The target is a helix-turn-helix domain-containing protein.

Target sequence: MSEETEVLTVEGLAKLLGRTEASIREGIRRGVPWLPKSFKMGNRHCWLKEDVRLFLREYRDGAHRTSKPGRKRHPVPTLRRA

Starting antibody Fv, numbered sequentially along each chain: VH: QVQLQQSGPELVRPGASVKMSCKASGYTFNSGLYHWVKQRPGQALEWIGMISLYTGRATLNQKFRGKATLNVDKSSNTAYMQLSSLTSEDSAVYYCARRDSSVFYWGQGTTLTVSS VL: DIQMTQSPASLSASVGETVTITCRASENVNDKLTWYQQKQGKSPQLLVYNTDNLAEGVPSRFSGSGSGTQFSLKINSLQPEDFGGYFCQHYYYKPLTFGGGTKLEVK

The predicted pose of the binder on its target:
Amino acid sequence: MSEETEVLTVEGLAKLLGRTEASIREGIRRGVPWLPKSFKMGNRHCWLKEDVRLFLREYRDGAHRTSKPGRKRHPVPTLRRA
Amino acid sequence: QVQLQQSGPELVRPGASVKMSCKASGYTFNSGLYHWVKQRPGQALEWIGMISLYTGRATLNQKFRGKATLNVDKSSNTAYMQLSSLTSEDSAVYYCARRDSSVFYWGQGTTLTVSS
Amino acid sequence: DIQMTQSPASLSASVGETVTITCRASENVNDKLTWYQQKQGKSPQLLVYNTDNLAEGVPSRFSGSGSGTQFSLKINSLQPEDFGGYFCQHYYYKPLTFGGGTKLEVK
């Protein structure tokens, strides 16, 4: 039997991480380093549960730390749809 | 128990490239951060960089940009490092290491000798 | 980059003595500091992780201490197998950096 992959909404991810839905939505807006990148189904943010687990293991192991934290604001990404 | 098996010693000419490998065993290989470290005799160890198995993204020490290229092959549970434009300064033992929480697990090292 | 300054670079001691090796980080690394033993021609062997946690199988005569920028490895009552190389490593921010090493030799 293959392992099943679950799709998580903001509510599902909040429950998995022990955070509020508001915390998840703010994390998406801010681009926080502890939150895996979502994909969209319509206007809803979604995650695959297996991907969240893989992300969190590497996060625990230091994937997000590239340089010492500074007071620099990171540039807001500007996407141009051609 | 994680074991990291590195490829064997290399003897190469200046100007050549070399590719060395680091194979993880004892784990299902679907994520992990693999680090590469250089050790020359009488000098401190130097961190070359790391690569994520999950994303394939590498972070290099600025000192090694243009020298080292990191890759990973999920299907073979293997991390790779290529060193280019070799000089005698590249002669060293190269280690791979995989981080698990607060602990690094080290391979046995690959000795590279760059000789005319 | 966070520089790790390790001292002394070499140290002569007799079996039964107590020795201390220090590492200073140029910037705060919190408790993200590890001590390794390295015998000639071998890969690093973990002694202490997260500053003061003794790795499994490491004798209790080894201990780590410190925080922030100042760290020490202490070896009580040296045994013959303790002679060799020692170095620290931080893993707080990239690049990871290492102390220059201490060669512990029998007097």

All structures and binding effects described here come from computational prediction, and none has been measured in a laboratory.

The first step is heavy-chain S52D, at a serine in CDR-H2 that hydrogen-bonds to the target's E58. Computed binding goes down, and the starting antibody remains the working design. The model cannot place the variant reliably, but a likely problem is that aspartate sets one negative charge beside another.

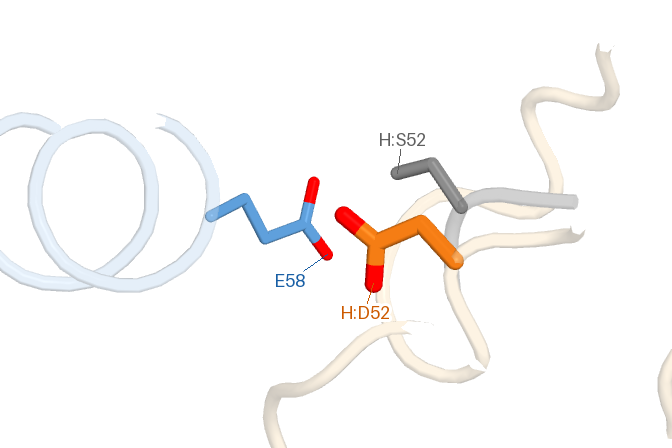
Heavy-chain S52D overlaid on the earlier pose near target E58, with the old side chain in gray, the new one in orange and the target in blue. Here and below, any dashes link polar atoms that lie close in one sampled model; some don't hold up in repeat predictions, and the text doesn't count them.

The next step combines heavy-chain S52A/S101N with light-chain Y93R. S52 bonds to target E58, the backbone of S101 in CDR-H3 bonds to target D61, and Y93 in CDR-L3 lies along target R65 through P69. Predicted affinity increases greatly, and this becomes the working design.

The antibody shifts position. Heavy-chain A52 rests against E58, while N101 keeps the backbone bond and also reaches target R60. The backbones of heavy-chain L53 and T55 now bond to E58, and T55 meets target F55. Light-chain R93 has no lasting contact, and other light-chain links to target R65 and K68 disappear. A closer fit of CDR-H2 around E58 may outweigh those losses, though no single change can be credited.

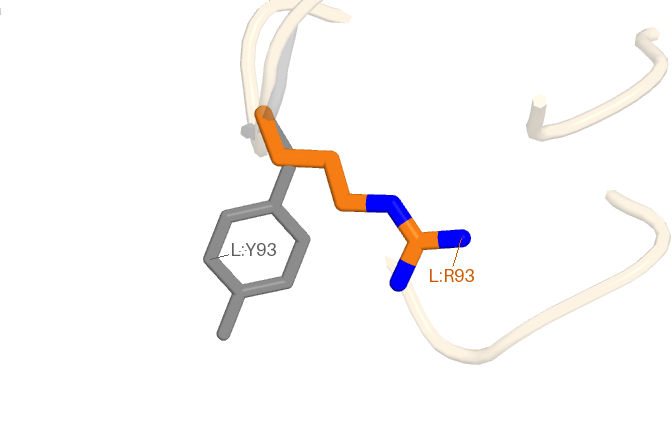
Light-chain Y93R, with the old binder overlaid on the new pose and no target residue near enough to draw.

Heavy-chain A52S/R99Q/N101S restores two serines and replaces an arginine in CDR-H3 that touches target D61 and bonds to its backbone. A52 sits against target E58, and N101 contacts R60 and D61. The modelled interaction gets much weaker, so the variant is dropped. No dependable pose emerges. The reversions may undo the closer fit, but their effect cannot be separated from that of R99Q.

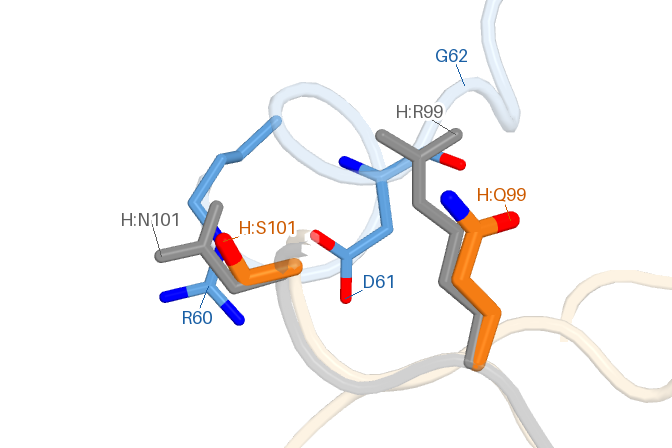
Heavy-chain R99Q/N101S overlaid on the earlier pose, with target R60, D61 and G62.

Heavy-chain L53Y/Y54L/R57E alters three CDR-H2 residues. L53 and Y54 bond to target E58 through their backbones, the Y54 ring covers target D51, L54 and F55, and R57 touches target A63. The calculation strongly disfavors this set, and the working design stays.

Both backbone bonds survive, and the new glutamate bonds to target H64. However, the leucine no longer reaches D51, and heavy-chain T55 loses both its backbone and side-chain bonds to E58. The smaller covered patch and looser hold on E58 may explain the result.

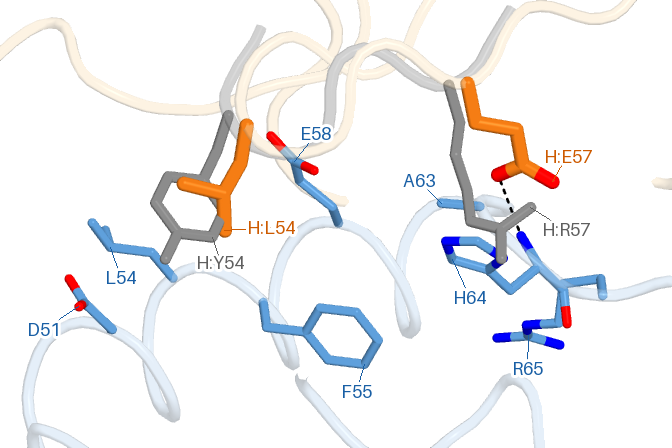
Heavy-chain Y54L/R57E, with target D51, L54, F55, E58 and A63 through R65.

Heavy-chain S31K/L53E/Y54K brings in three charges. S31, in CDR-H1, lies against target L54 and E58, while L53 and Y54 supply backbone bonds to E58 and Y54 covers the neighboring helix surface. Computed binding drops sharply, and the changes are discarded. The binding geometry is uncertain. Lysine is plausibly a poor substitute for a ring over target L54 and F55, and the new glutamate may repel E58.

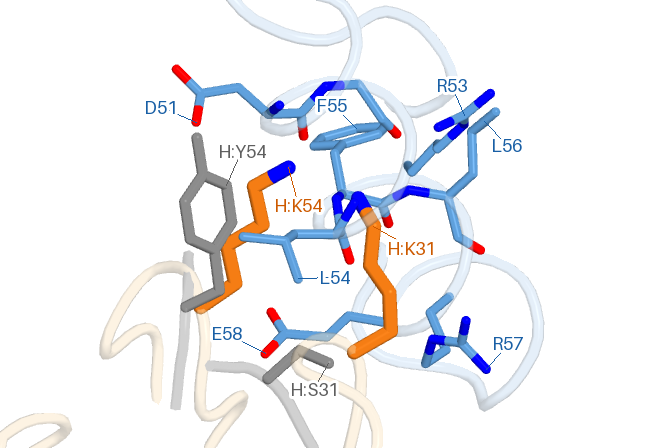
Heavy-chain S31K/Y54K overlaid on the earlier pose, with target D51 through E58.

Next comes heavy-chain S31D/L33Y/L53V. Alongside the contacts of S31 and L53 with target E58, L33 in CDR-H1 nestles among target E58, D61, G62 and A63. The modelled interface deteriorates badly, and nothing is kept. With no trustworthy pose, the cause can only be inferred: aspartate adds negative charge near E58, and tyrosine may be too large for the leucine's space.

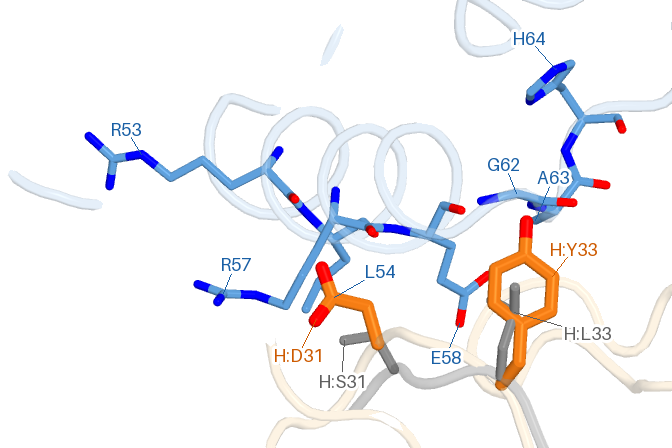
Heavy-chain L33Y/S31D overlaid on the earlier pose, with target residues including L54, E58, G62 and A63.

Light-chain K94Y is a single change in CDR-L3, where the lysine bonds to the backbone of target G62. Predicted affinity increases, and Y94 joins the working design. Tyrosine retains that bond and also lies against target G62, R65, T66 and S67. Its ring probably gives the loop a broad surface to rest on while its hydroxyl takes over the polar role. Removing a positive charge near R65 may also help.

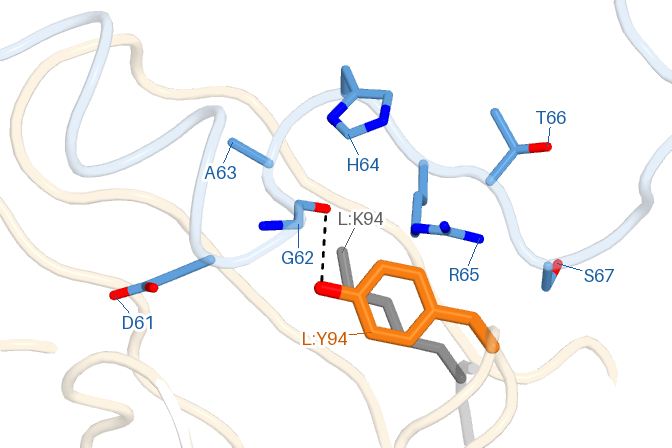
Light-chain K94Y beside the target stretch from D61 to S67.

The following step is heavy-chain F29Y/Y54F/R99Q. F29, in CDR-H1, has no persistent target contact. Y54 covers target D51, L54 and F55 and, in the current pose, hydrogen-bonds to D51, while R99 contacts target D61. The modelled interaction gets stronger, and all three changes are carried forward.

The pose adjusts, with heavy-chain Y29 now leaning on target L54 and R57. Heavy-chain F54 gives up the bond to D51 but keeps the ring contacts and the backbone bond to E58. Q99 holds D61 as arginine did, suggesting that this contact needs no positive charge. The added Y29 contact is a plausible source of the gain, though it is not tested alone.

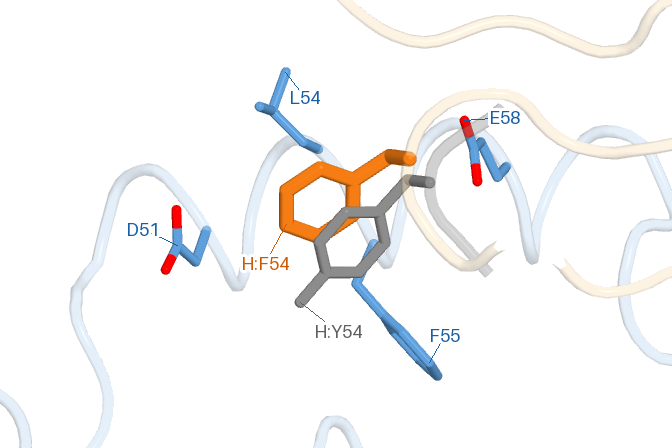
Heavy-chain Y54F, with target D51, L54, F55 and E58.

Heavy-chain L53D/F54I/N101P changes three residues whose backbones bond to the target, the first two at E58 and the third at D61. F54 also covers target L54 and F55, and N101 touches R60. Predicted affinity decreases steeply, leaving the working design as it is. The model finds no convincing arrangement. Proline lacks the backbone NH that could bond to D61, aspartate brings negative charge toward E58, and isoleucine removes the flat ring, so any of them could contribute.

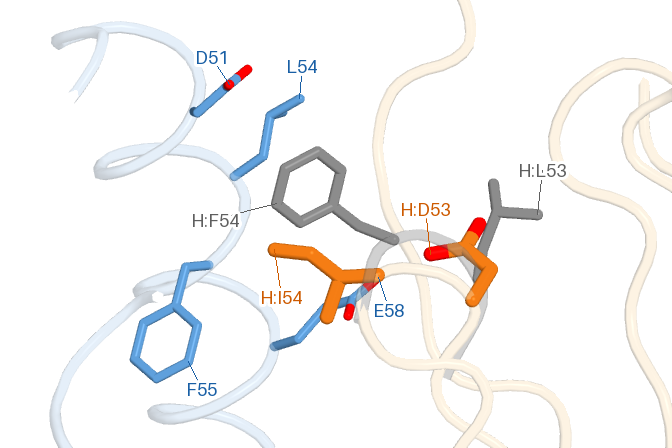
Heavy-chain F54I/L53D overlaid on the earlier pose, with target D51, L54, F55 and E58.

Heavy-chain F54H/D100E is then paired with light-chain Y94R. F54 lies on the target helix, D100 forms a salt bridge with target R60 close to the like-charged D61, and Y94 lines target G62, R65 and T66. Computed binding goes far down, and the set is rejected. No reliable pose is available to inspect. Histidine may be too polar for its patch, the longer glutamate may misplace the salt bridge, and arginine may repel R65.

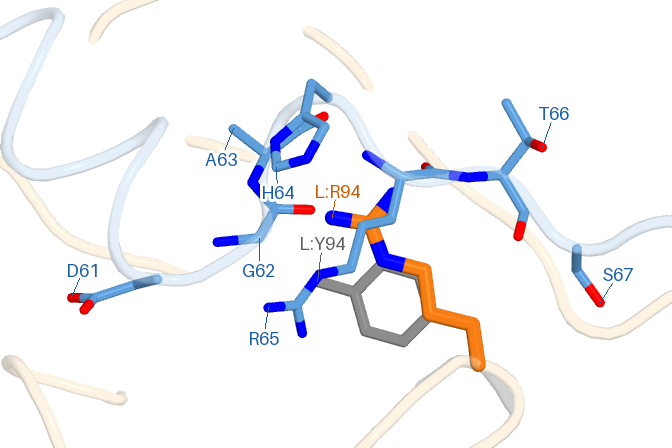
Light-chain Y94R overlaid on the earlier pose, with target D61 through S67.

Another step joins heavy-chain S31L/Q99H to light-chain Y91E. S31 sits against target L54 and E58, Q99 bonds to the backbone of target D61, and Y91 only grazes target R65. This variant is heavily disfavored by the calculation and is set aside. Its placement is unresolved, so contacts offer no explanation, although leucine could crowd the space that serine occupies.

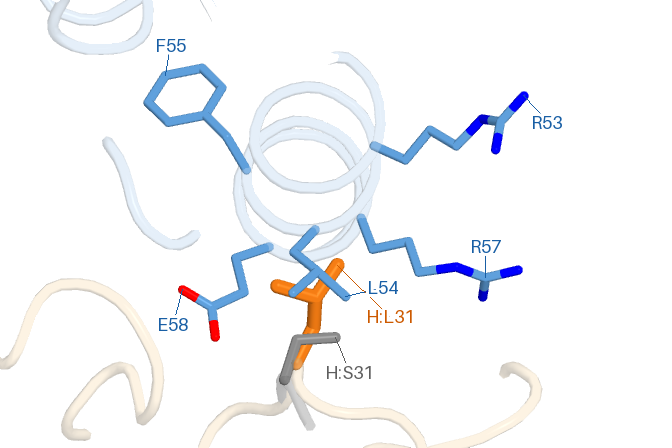
Heavy-chain S31L overlaid on the earlier pose, with target R53, L54, F55, R57 and E58.

Heavy-chain Y29F/L33I comes with light-chain Y94L. Y29 touches target L54 and R57, L33 contacts E58 and D61 through A63, and Y94 bonds to the backbone of G62 while lining the loop. The modelled interface deteriorates, so the working design holds.

In the shifted pose, heavy-chain F29 loses steady contact and I33 no longer reaches E58. Light-chain L94 still lies along target R65 through S67 but cannot make the side-chain bond to G62. A few gains, including a light-chain Y91 backbone bond to R65, apparently fail to compensate. Both tyrosine hydroxyls may matter, though the isoleucine clouds that reading.

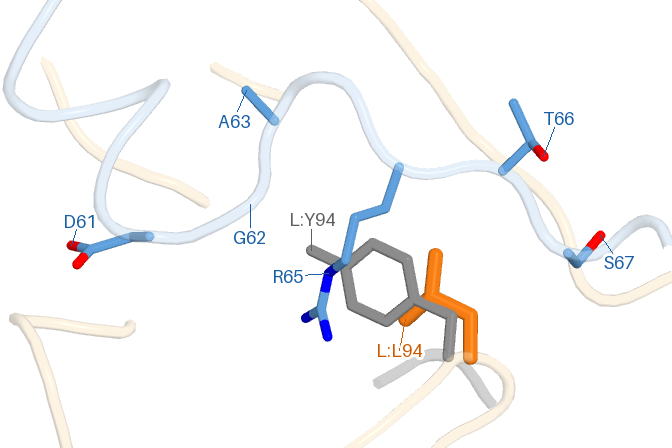
Light-chain Y94L, with target D61 through A63 and R65 through S67.

The next combination is heavy-chain T55V/D100S with light-chain Y91D. T55 touches target F55 and bonds to E58 through both backbone and side chain, D100 pairs with target R60, and Y91 brushes R65. Predicted affinity decreases, and the changes are not adopted.

The antibody moves, and light-chain D91 gains a backbone bond to R65. Valine preserves threonine's shape and its other contacts but lacks the hydroxyl that bonds to E58, while serine gives up the salt bridge. These two polar losses probably outweigh the new bond.

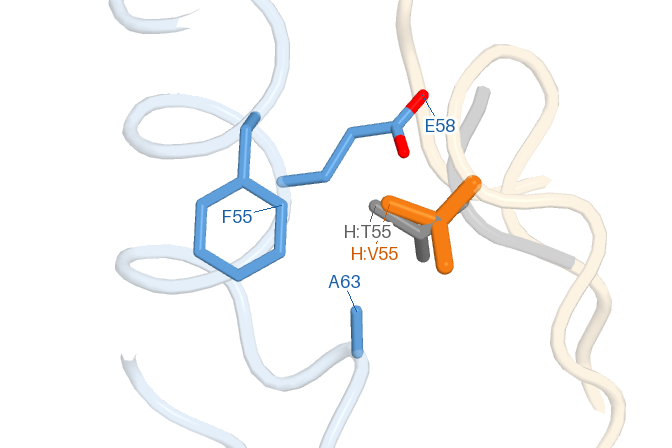
Heavy-chain T55V, with target F55, E58 and A63.

Heavy-chain G32L adds a side chain to a CDR-H1 glycine whose backbone bonds to target E58. The modelled interaction gets weaker, and glycine stays. Leucine reaches target L54, R57 and E58, but the backbone bond goes and the pose shifts. Heavy-chain N30 and A52 gain contacts, whereas S31 leaves the helix and Y29 loses target R57. The added bulk seems to displace its neighbors from a close fit.

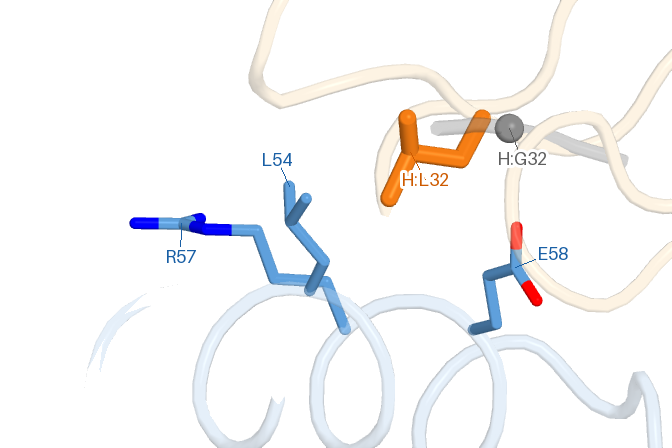
Heavy-chain G32L, with target L54, R57 and E58.

Heavy-chain Y29H/A52G is tried together with light-chain Y94L. Y29 leans on target L54 and R57, A52 now only skims target E58 and A63, and Y94 holds the loop at G62, R65 and T66. Computed binding goes down, and the working design is retained.

Heavy-chain H29 bonds to target R57 but loses L54, and G52 makes little contact. Light-chain L94 touches only target A63. As the pose shifts, heavy-chain L33 loses G62 and A63, and heavy-chain R57 stops resting on H64 while gaining a bond to the backbone of target P33. A looser hold on the loop is a likely cause.

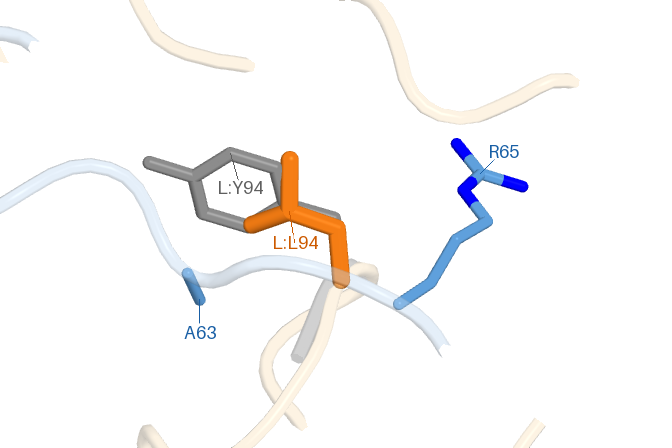
Light-chain Y94L, with the old binder overlaid on the new pose and target A63 and R65 drawn.

The best design overall carries heavy-chain F29Y/S52A/Y54F/R99Q/S101N and light-chain Y93R/K94Y. Its predicted affinity is far above that of the starting antibody, and its interface is modelled with confidence.

Final sequence: VH: QVQLQQSGPELVRPGASVKMSCKASGYTYNSGLYHWVKQRPGQALEWIGMIALFTGRATLNQKFRGKATLNVDKSSNTAYMQLSSLTSEDSAVYYCARQDNSVFYWGQGTTLTVSS VL: DIQMTQSPASLSASVGETVTITCRASENVNDKLTWYQQKQGKSPQLLVYNTDNLAEGVPSRFSGSGSGTQFSLKINSLQPEDFGGYFCQHYYRYPLTFGGGTKLEVK

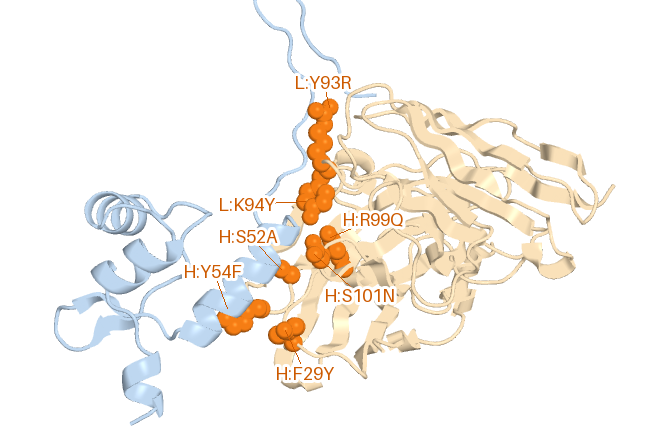
The whole final complex, with the target in pale blue, the binder in pale orange and side chains that differ from the start as orange spheres.

The predictions favor a binder that surrounds target E58 with hydrogen bonds, from the backbones of heavy-chain G32, L53, F54 and T55 and from the T55 hydroxyl. Small residues at heavy-chain 31, 32 and 52 appear to let the loops approach closely. Beside them, an aromatic ring at heavy-chain 54 covers target L54 and F55, and tyrosine at heavy-chain 29 reaches target L54 and R57.

Further along the target, the favored design meets R60 and D61 with heavy-chain Q99, D100 and N101, keeping an aspartate for the salt bridge and a residue at 101 whose backbone can donate a hydrogen bond. Heavy-chain L33, R57 and T59 and light-chain Y94 hold the following loop, where tyrosine offers both a broad surface and a bond to the backbone of G62.

The calculations argue against negative charge near target E58, bulk at heavy-chain 32, and the loss of the heavy-chain 54 ring or the hydroxyls of heavy-chain Y29, T55 and light-chain Y94. Only heavy-chain S52D and G32L and light-chain K94Y are tested alone, so the other preferences are more tentative.